A serine in a loop of the target, a threonine transporter from Pseudomonadaceae, offers both its backbone and its hydroxyl as hydrogen-bond partners to an 88-residue helical minibinder. All structures and binding effects described here, however plausible, are computed rather than measured.

Target sequence: MNLPVEIFNGPIEVGTRIALILANIENIELNLDQLAFLDYVLIYSKEFNGVANVHPPLPNHFAEIIKRRETLPATLAYFISKGIITTSIGRDGIKYKATDKAIYYTSALKSSYYKKLIQNLSWIENNLDALFEEQKSLFTTRVRYR

Starting binder: MTLKEAIELFLEKIENAKSEEEIKEILREASEIISKENFNSKSPSDVYKIKKEVKDKFEPKNEYQKEGFEMLFDIFHDGVVAWIFLFN

This is the structural model for those sequences.
Amino acid sequence: MNLPVEIFNGPIEVGTRIALILANIENIELNLDQLAFLDYVLIYSKEFNGVANVHPPLPNHFAEIIKRRETLPATLAYFISKGIITTSIGRDGIKYKATDKAIYYTSALKSSYYKKLIQNLSWIENNLDALFEEQKSLFTTRVRYR
Amino acid sequence: MTLKEAIELFLEKIENAKSEEEIKEILREASEIISKENFNSKSPSDVYKIKKEVKDKFEPKNEYQKEGFEMLFDIFHDGVVAWIFLFN
């Protein structure tokens, strides 16, 4: 029986998953809200009709997204300072994207945890527009359900 | 403490674990420690060298210990990778 090892949700772990998202979806640039949402979908992809959940169920999935969003700016600043993530600024505000160093860093990770995340990312990339439409309605549906 | 000494400590814990829940707690402890310390490792390959050295000595009593062995080395490997990219 394979049990996913729960990776700590500290800044390094969250930032590494964000780097993985940005490095593994071709030419993607995302704002803060999109990053927090896709990190949640990455971990709990089955809840969105994707491949598999990587973490055990939590009592309140919506509260977890809000909690991670609160610490995400500091995490991103650290990964920017290390040259892994970079930004662009436009009319829609700040967008984040991977650098070549993100590709190098994330490709060096070998654990089964990150391999499962990469499988989920293939599905996410193929369903990205539908996922962002669901994000727009998430507040109403998830708040009522949870 | 050296990288090998740290890994061997956790392997002993895995060999004495009596449940899947104990394995998960041991792996959580290992993940926490490697997030705070690199044990003077210079390369992720150091982890694989140690794995080869200890593989014949590790005799799992059940599937949970066998999986714990593999996951432990994945955790240490990825921890060393993170140190190289994030703390230098």

That serine is target S111, met by binder D78 on helix 4. Further along, binder V81, F85, L86 and F87 lie against a patch that includes target I12, Y78, F79, Y104 and Y105. Substitutions are always in the binder, and each candidate is made from the template, the best design so far.

The first candidate combines M71E and F87Y, where the methionine touches target V5 and the phenylalanine target I12. Under these substitutions, predicted affinity moves upward. Binder E71 hydrogen-bonds to the backbone and side chain of target S112, while Y87 stays on I12. The new polar anchor is the likelier cause, though neither change is tested alone. Both enter the template.

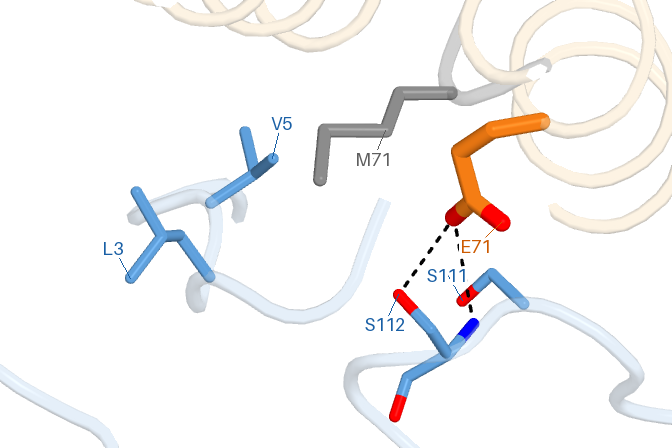
M71E near target V5, S111 and S112, with the old side chain gray, the new one orange and target residues blue. Each close-up shows one of several predicted models, with close polar atoms joined by dashes; the discussion ignores those that don't recur across predictions.

Next come L27Y, S31P and D74G. The leucine grazes target V5, the serine rests on target I7, and the aspartate lies against target K110 and S111. The set strongly disfavors binding in the model. Binder Y27 reaches target M1, but P31 and G74 keep only faint contacts. Proline and glycine both tend to destabilize helices, which may compound the lost packing.

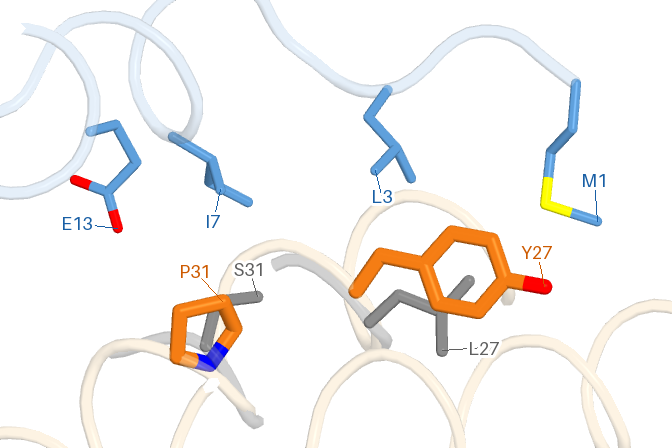
S31P and L27Y near target M1, L3, I7 and E13, with the old binder laid onto the new pose.

K49V, E71M and L86F alter a lysine with no lasting contact, the glutamate bonded to target S112, and a leucine nestled among target I12, F79 and I84. Compared with the template, this candidate shows a large loss of predicted affinity. No reliable pose emerges. The methionine cannot replace the glutamate's hydrogen bonds, and phenylalanine may crowd the leucine's pocket, but their shares are unknown.

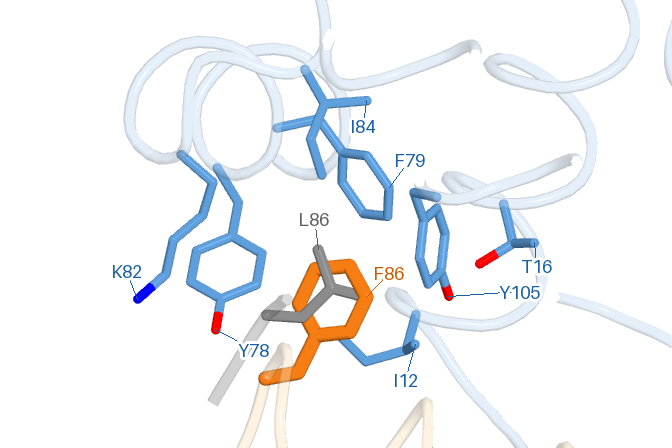
L86F among target I12, Y78, F79 and I84.

D74N and A82M replace the aspartate beside target K110 and S111 and an alanine touching target Y105. The computed consequence for complex formation is a gain. The pose shifts: binder N74 keeps the same neighbors, M82 spans target Y105 and Y114, and H77 hydrogen-bonds to the backbone of target A108. Methionine plausibly fills space that alanine leaves empty. Both substitutions are carried forward.

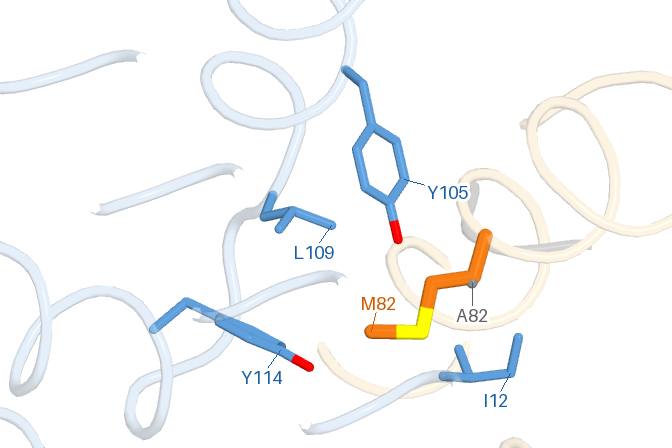
A82M with target I12, Y105, L109 and Y114.

N38R, I75Q and H77W change a loop asparagine without steady contact, an isoleucine grazing target S111, and the histidine that meets target A108 and K110. In their presence, predicted binding appears enhanced. The contacts are essentially unchanged and do not explain the gain, although the broader tryptophan ring could cover more of the target lysine's aliphatic stem. All three join the template.

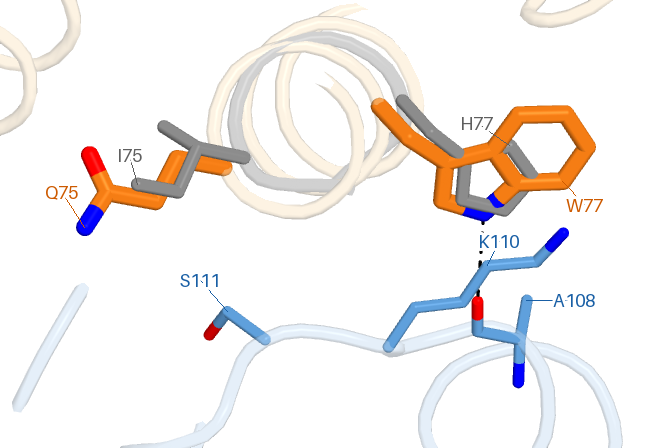
H77W and I75Q beside target A108, K110 and S111.

R38K, E71R and F85H involve that loop position, the partner of target S112, and a phenylalanine lying against target K101, Y104 and Y105. Under these substitutions, modelled affinity falls sharply. Binder R71 loses the hydrogen bonds, and H85 retains only target Y105. Two separate anchors seem to weaken at once.

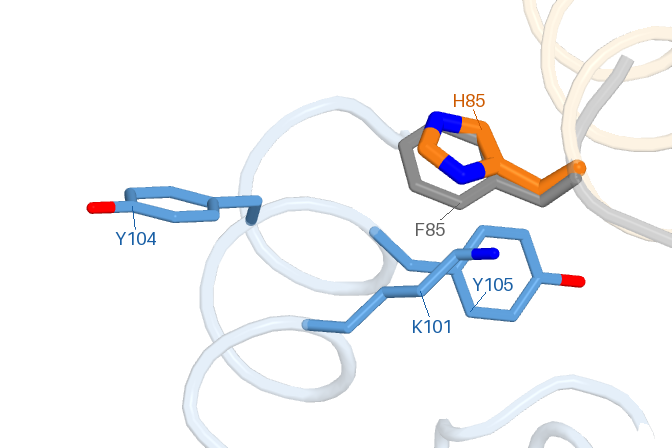
F85H against target K101, Y104 and Y105.

On helix 2, R28Q and E32L replace an arginine with no persistent contact and a glutamate resting on target I7. The pair has a neutral influence on predicted binding, and the template stays. Binder Q28 reaches target L3, and L32 remains on I7. A greasier contact at this edge apparently adds little.

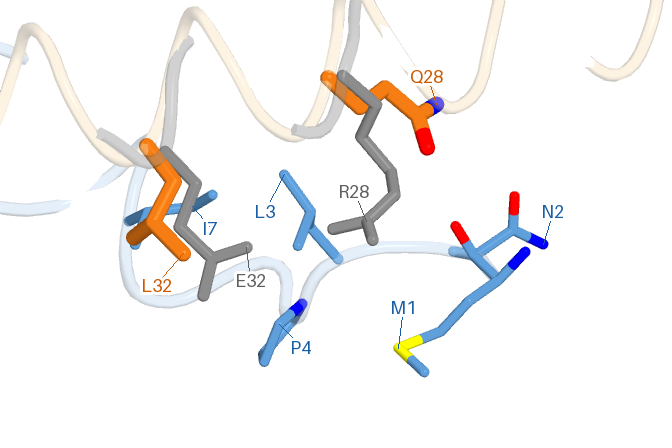
E32L and R28Q near target L3, P4 and I7.

E32F and F85Y revisit the glutamate on target I7 and the ring on target K101, Y104 and Y105. Relative to the template, computed affinity is about unchanged. Binder F32 touches target L3 and I7, while Y85 keeps target K101 and Y105 but loses Y104. Tyrosine probably preserves enough of the ring's packing. Neither change is kept.

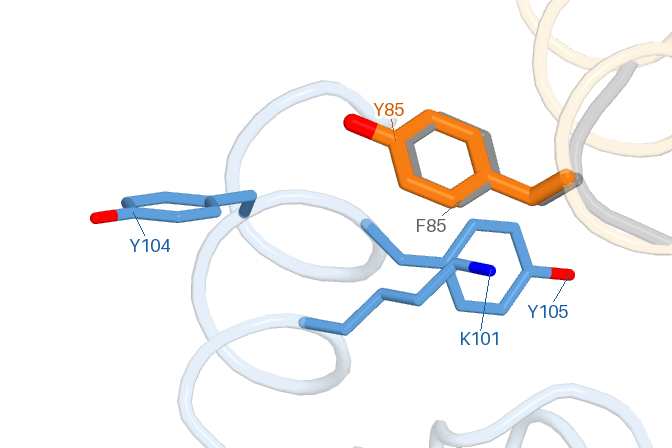
F85Y beside target K101, Y104 and Y105.

R38D, W77S and F85L reverse the loop charge and replace the rings on target A108 and K110 and on target K101, Y104 and Y105. The predicted consequence is a large loss of binding. Binder S77 has no steady contact, and L85 holds only target Y105. The smaller side chains probably leave too much surface uncovered.

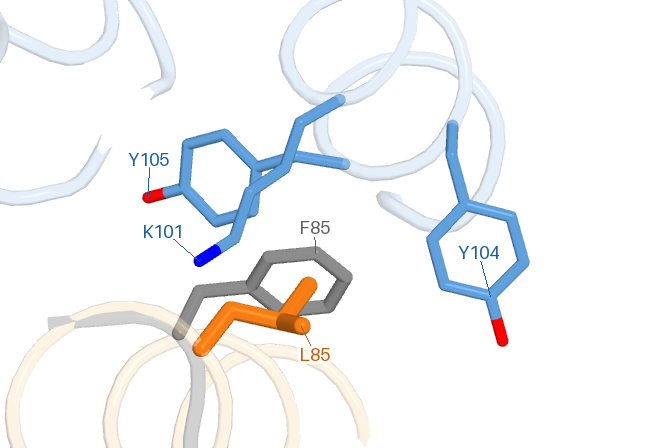
F85L with target K101, Y104 and Y105.

R28M and N74Y exchange the uninvolved helix 2 arginine and the asparagine against target K110 and S111. With both present, modelled binding appears unaffected, so the template stands. Binder M28 picks up target L3 and F8, and Y74 keeps the asparagine's partners. Position 74 seems to accommodate bulk without profiting from it.

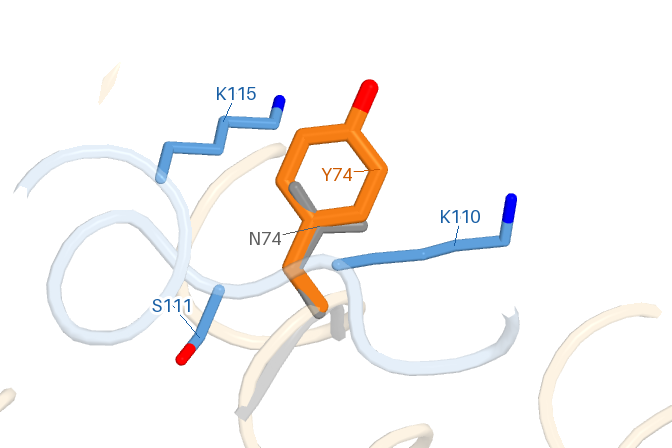
N74Y near target K110, S111 and K115.

M82R and L86I alter the methionine on target Y105 and Y114 and the leucine on target I12, Y78, F79 and Y105. Under this pair, predicted affinity moves downward. Yet binder R82 hydrogen-bonds to target Y114, and I86 keeps its neighbors and adds a backbone bond to target K82. Contacts alone do not account for the loss; burying a charge, or placing a beta-branched residue in a helix, may cost more than the bonds return.

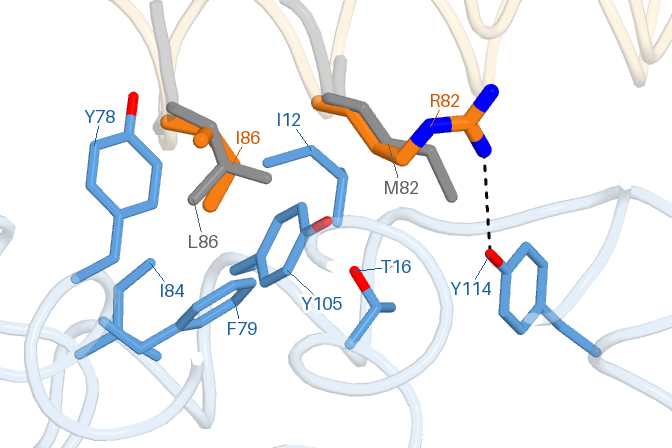
L86I and M82R among target I12, Y78, F79, Y105 and Y114.

S35D and R38I replace a serine against target I7 and the loop arginine, which has no stable partner. Together they disfavor binding in the prediction. Binder D35 only brushes I7, and I38 still finds no partner. A carboxylate may sit poorly beside a hydrophobic side chain, and both changes make the binder more negative near target E13.

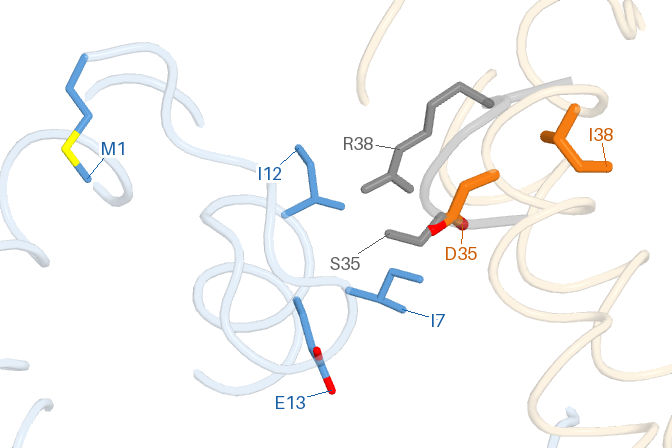
S35D and R38I near target I7, I12 and E13.

W77Q, M82L and F85D change the residues covering target A108 and K110, Y105 and Y114, and K101, Y104 and Y105, respectively. Against the template, the candidate shows a steep loss of computed affinity. Binder Q77 loses the bond to target A108, L82 turns to target I12 and T16, and D85 keeps only target Y105. Thinner coverage of the target's tyrosines is a likely contributor.

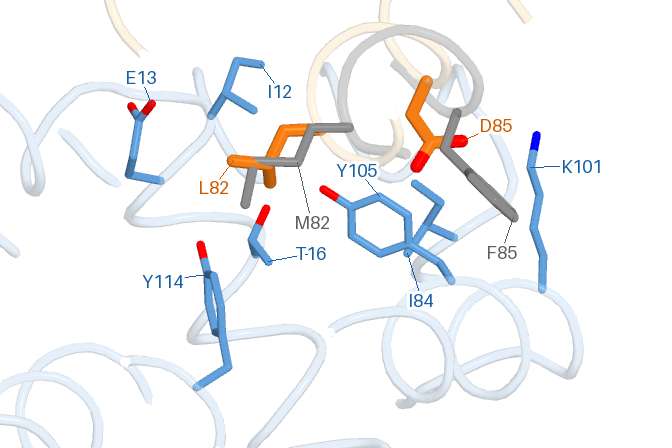
M82L and F85D with target I12, T16, K101, Y105 and Y114.

D78W and M82K replace the aspartate bonded to target K110 and S111 and the methionine on target Y105 and Y114. For complex formation, the modelled result is a severe loss. The binder cannot be placed with confidence. Tryptophan cannot accept hydrogen bonds as the carboxylate does, and lysine brings charge to a largely nonpolar spot; either could be responsible.

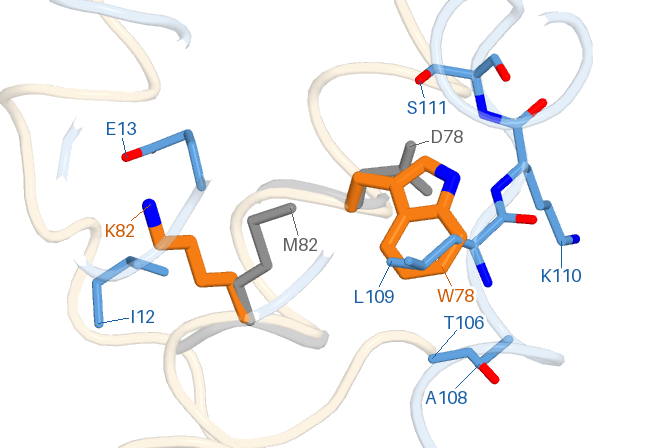
D78W and M82K near target I12, L109, K110 and S111, with the variant laid onto the template's pose.

E71K, W77R and V81I affect the glutamate on target S112, the tryptophan on target A108 and K110, and a valine touching target Y105, A108 and L109. In their presence, predicted binding appears greatly diminished. Binder K71 forms no bonds to S112, and I81 loses Y105. Binder R77 keeps the bond to A108 but sets a positive charge beside K110, where repulsion is likely.

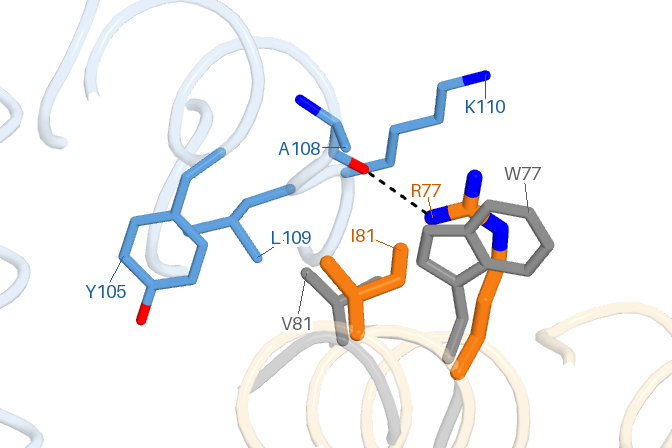
V81I and W77R with target Y105, A108, L109 and K110.

S35H and D78Y enlarge the serine on target I7 and the aspartate bonded to target K110 and S111. Under these substitutions, expected affinity drops steeply. Again there is no trustworthy pose. Both aromatic replacements at binder position 78 coincide with this result, suggesting a need for a compact acceptor, though neither is tested alone.

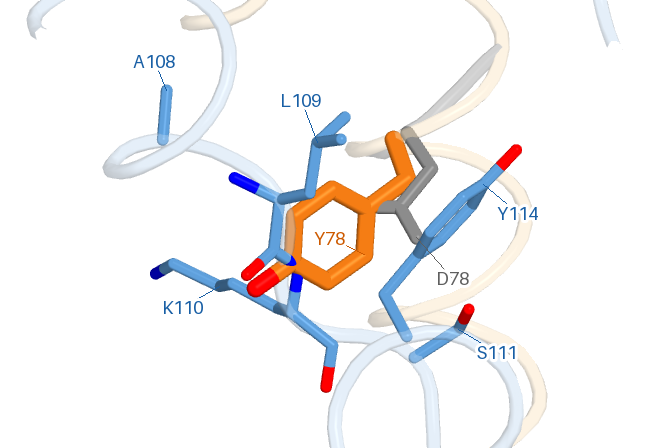
D78Y near target L109, K110 and S111, with the variant laid onto the template's pose.

E71K and N88K put lysines in place of the partner of target S112 and a terminal asparagine grazing target K82. The combination disfavors modelled binding. Binder K88 is just as peripheral as before, whereas K71 loses steady contact altogether, which points to the missing glutamate.

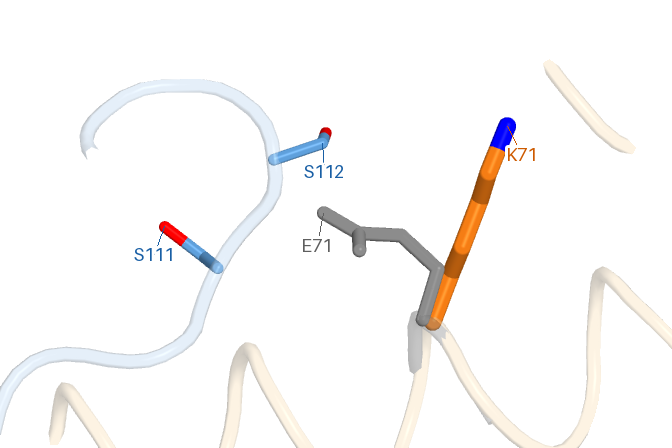
E71K beside target S111 and S112.

E32N, R38M and E71S replace the glutamate on target I7, the loop arginine and the glutamate on target S112. Compared with the template, predicted affinity is lower. None of the new residues holds a lasting contact. Serine is probably too short to reach S112, consistent with glutamate being the only residue tried at binder position 71 that forms those bonds.

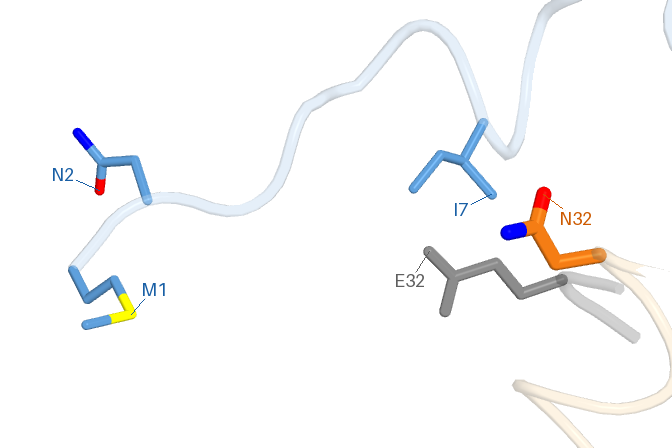
E32N near target M1, N2 and I7.

The best design overall is the template carrying N38R, M71E, D74N, I75Q, H77W, A82M and F87Y. Its predicted binding is far better than that of the start, and its interface is modelled with confidence.

Final binder: MTLKEAIELFLEKIENAKSEEEIKEILREASEIISKERFNSKSPSDVYKIKKEVKDKFEPKNEYQKEGFEELFNQFWDGVVMWIFLYN

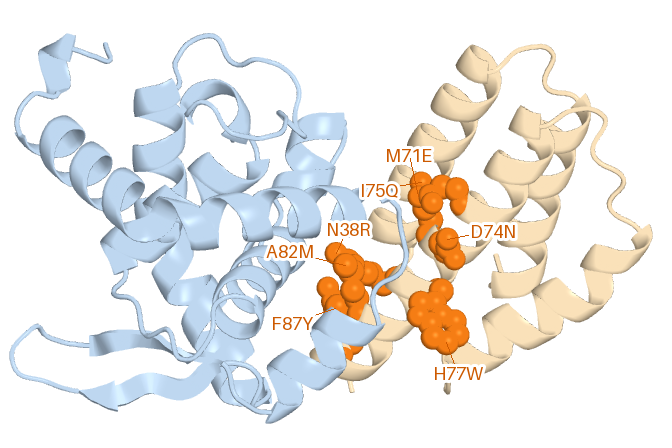
The whole final complex, with the target pale blue, the binder pale orange and side chains that differ from the start as orange spheres.

For this target, the predictions favor a helix that joins polar anchoring to hydrophobic packing. At the polar end, binder D78 hydrogen-bonds to target K110 and S111, and binder E71 to target S112, with W77 covering target A108 and K110. At the other end, they favor V81, a flexible nonpolar M82, phenylalanine or tyrosine at 85, and L86, against target I12, Y78, F79, Y105, L109 and Y114, with Y87 also on target I12. Binder positions 28, 32 and 74 accept several side chains without predicted benefit. The changes to avoid, inferred from combined substitutions, are removing the carboxylate at binder 71 or 78, placing positive charge at 77 or 82, shrinking the rings at 77 or 85, and putting proline or glycine into the contacting helices.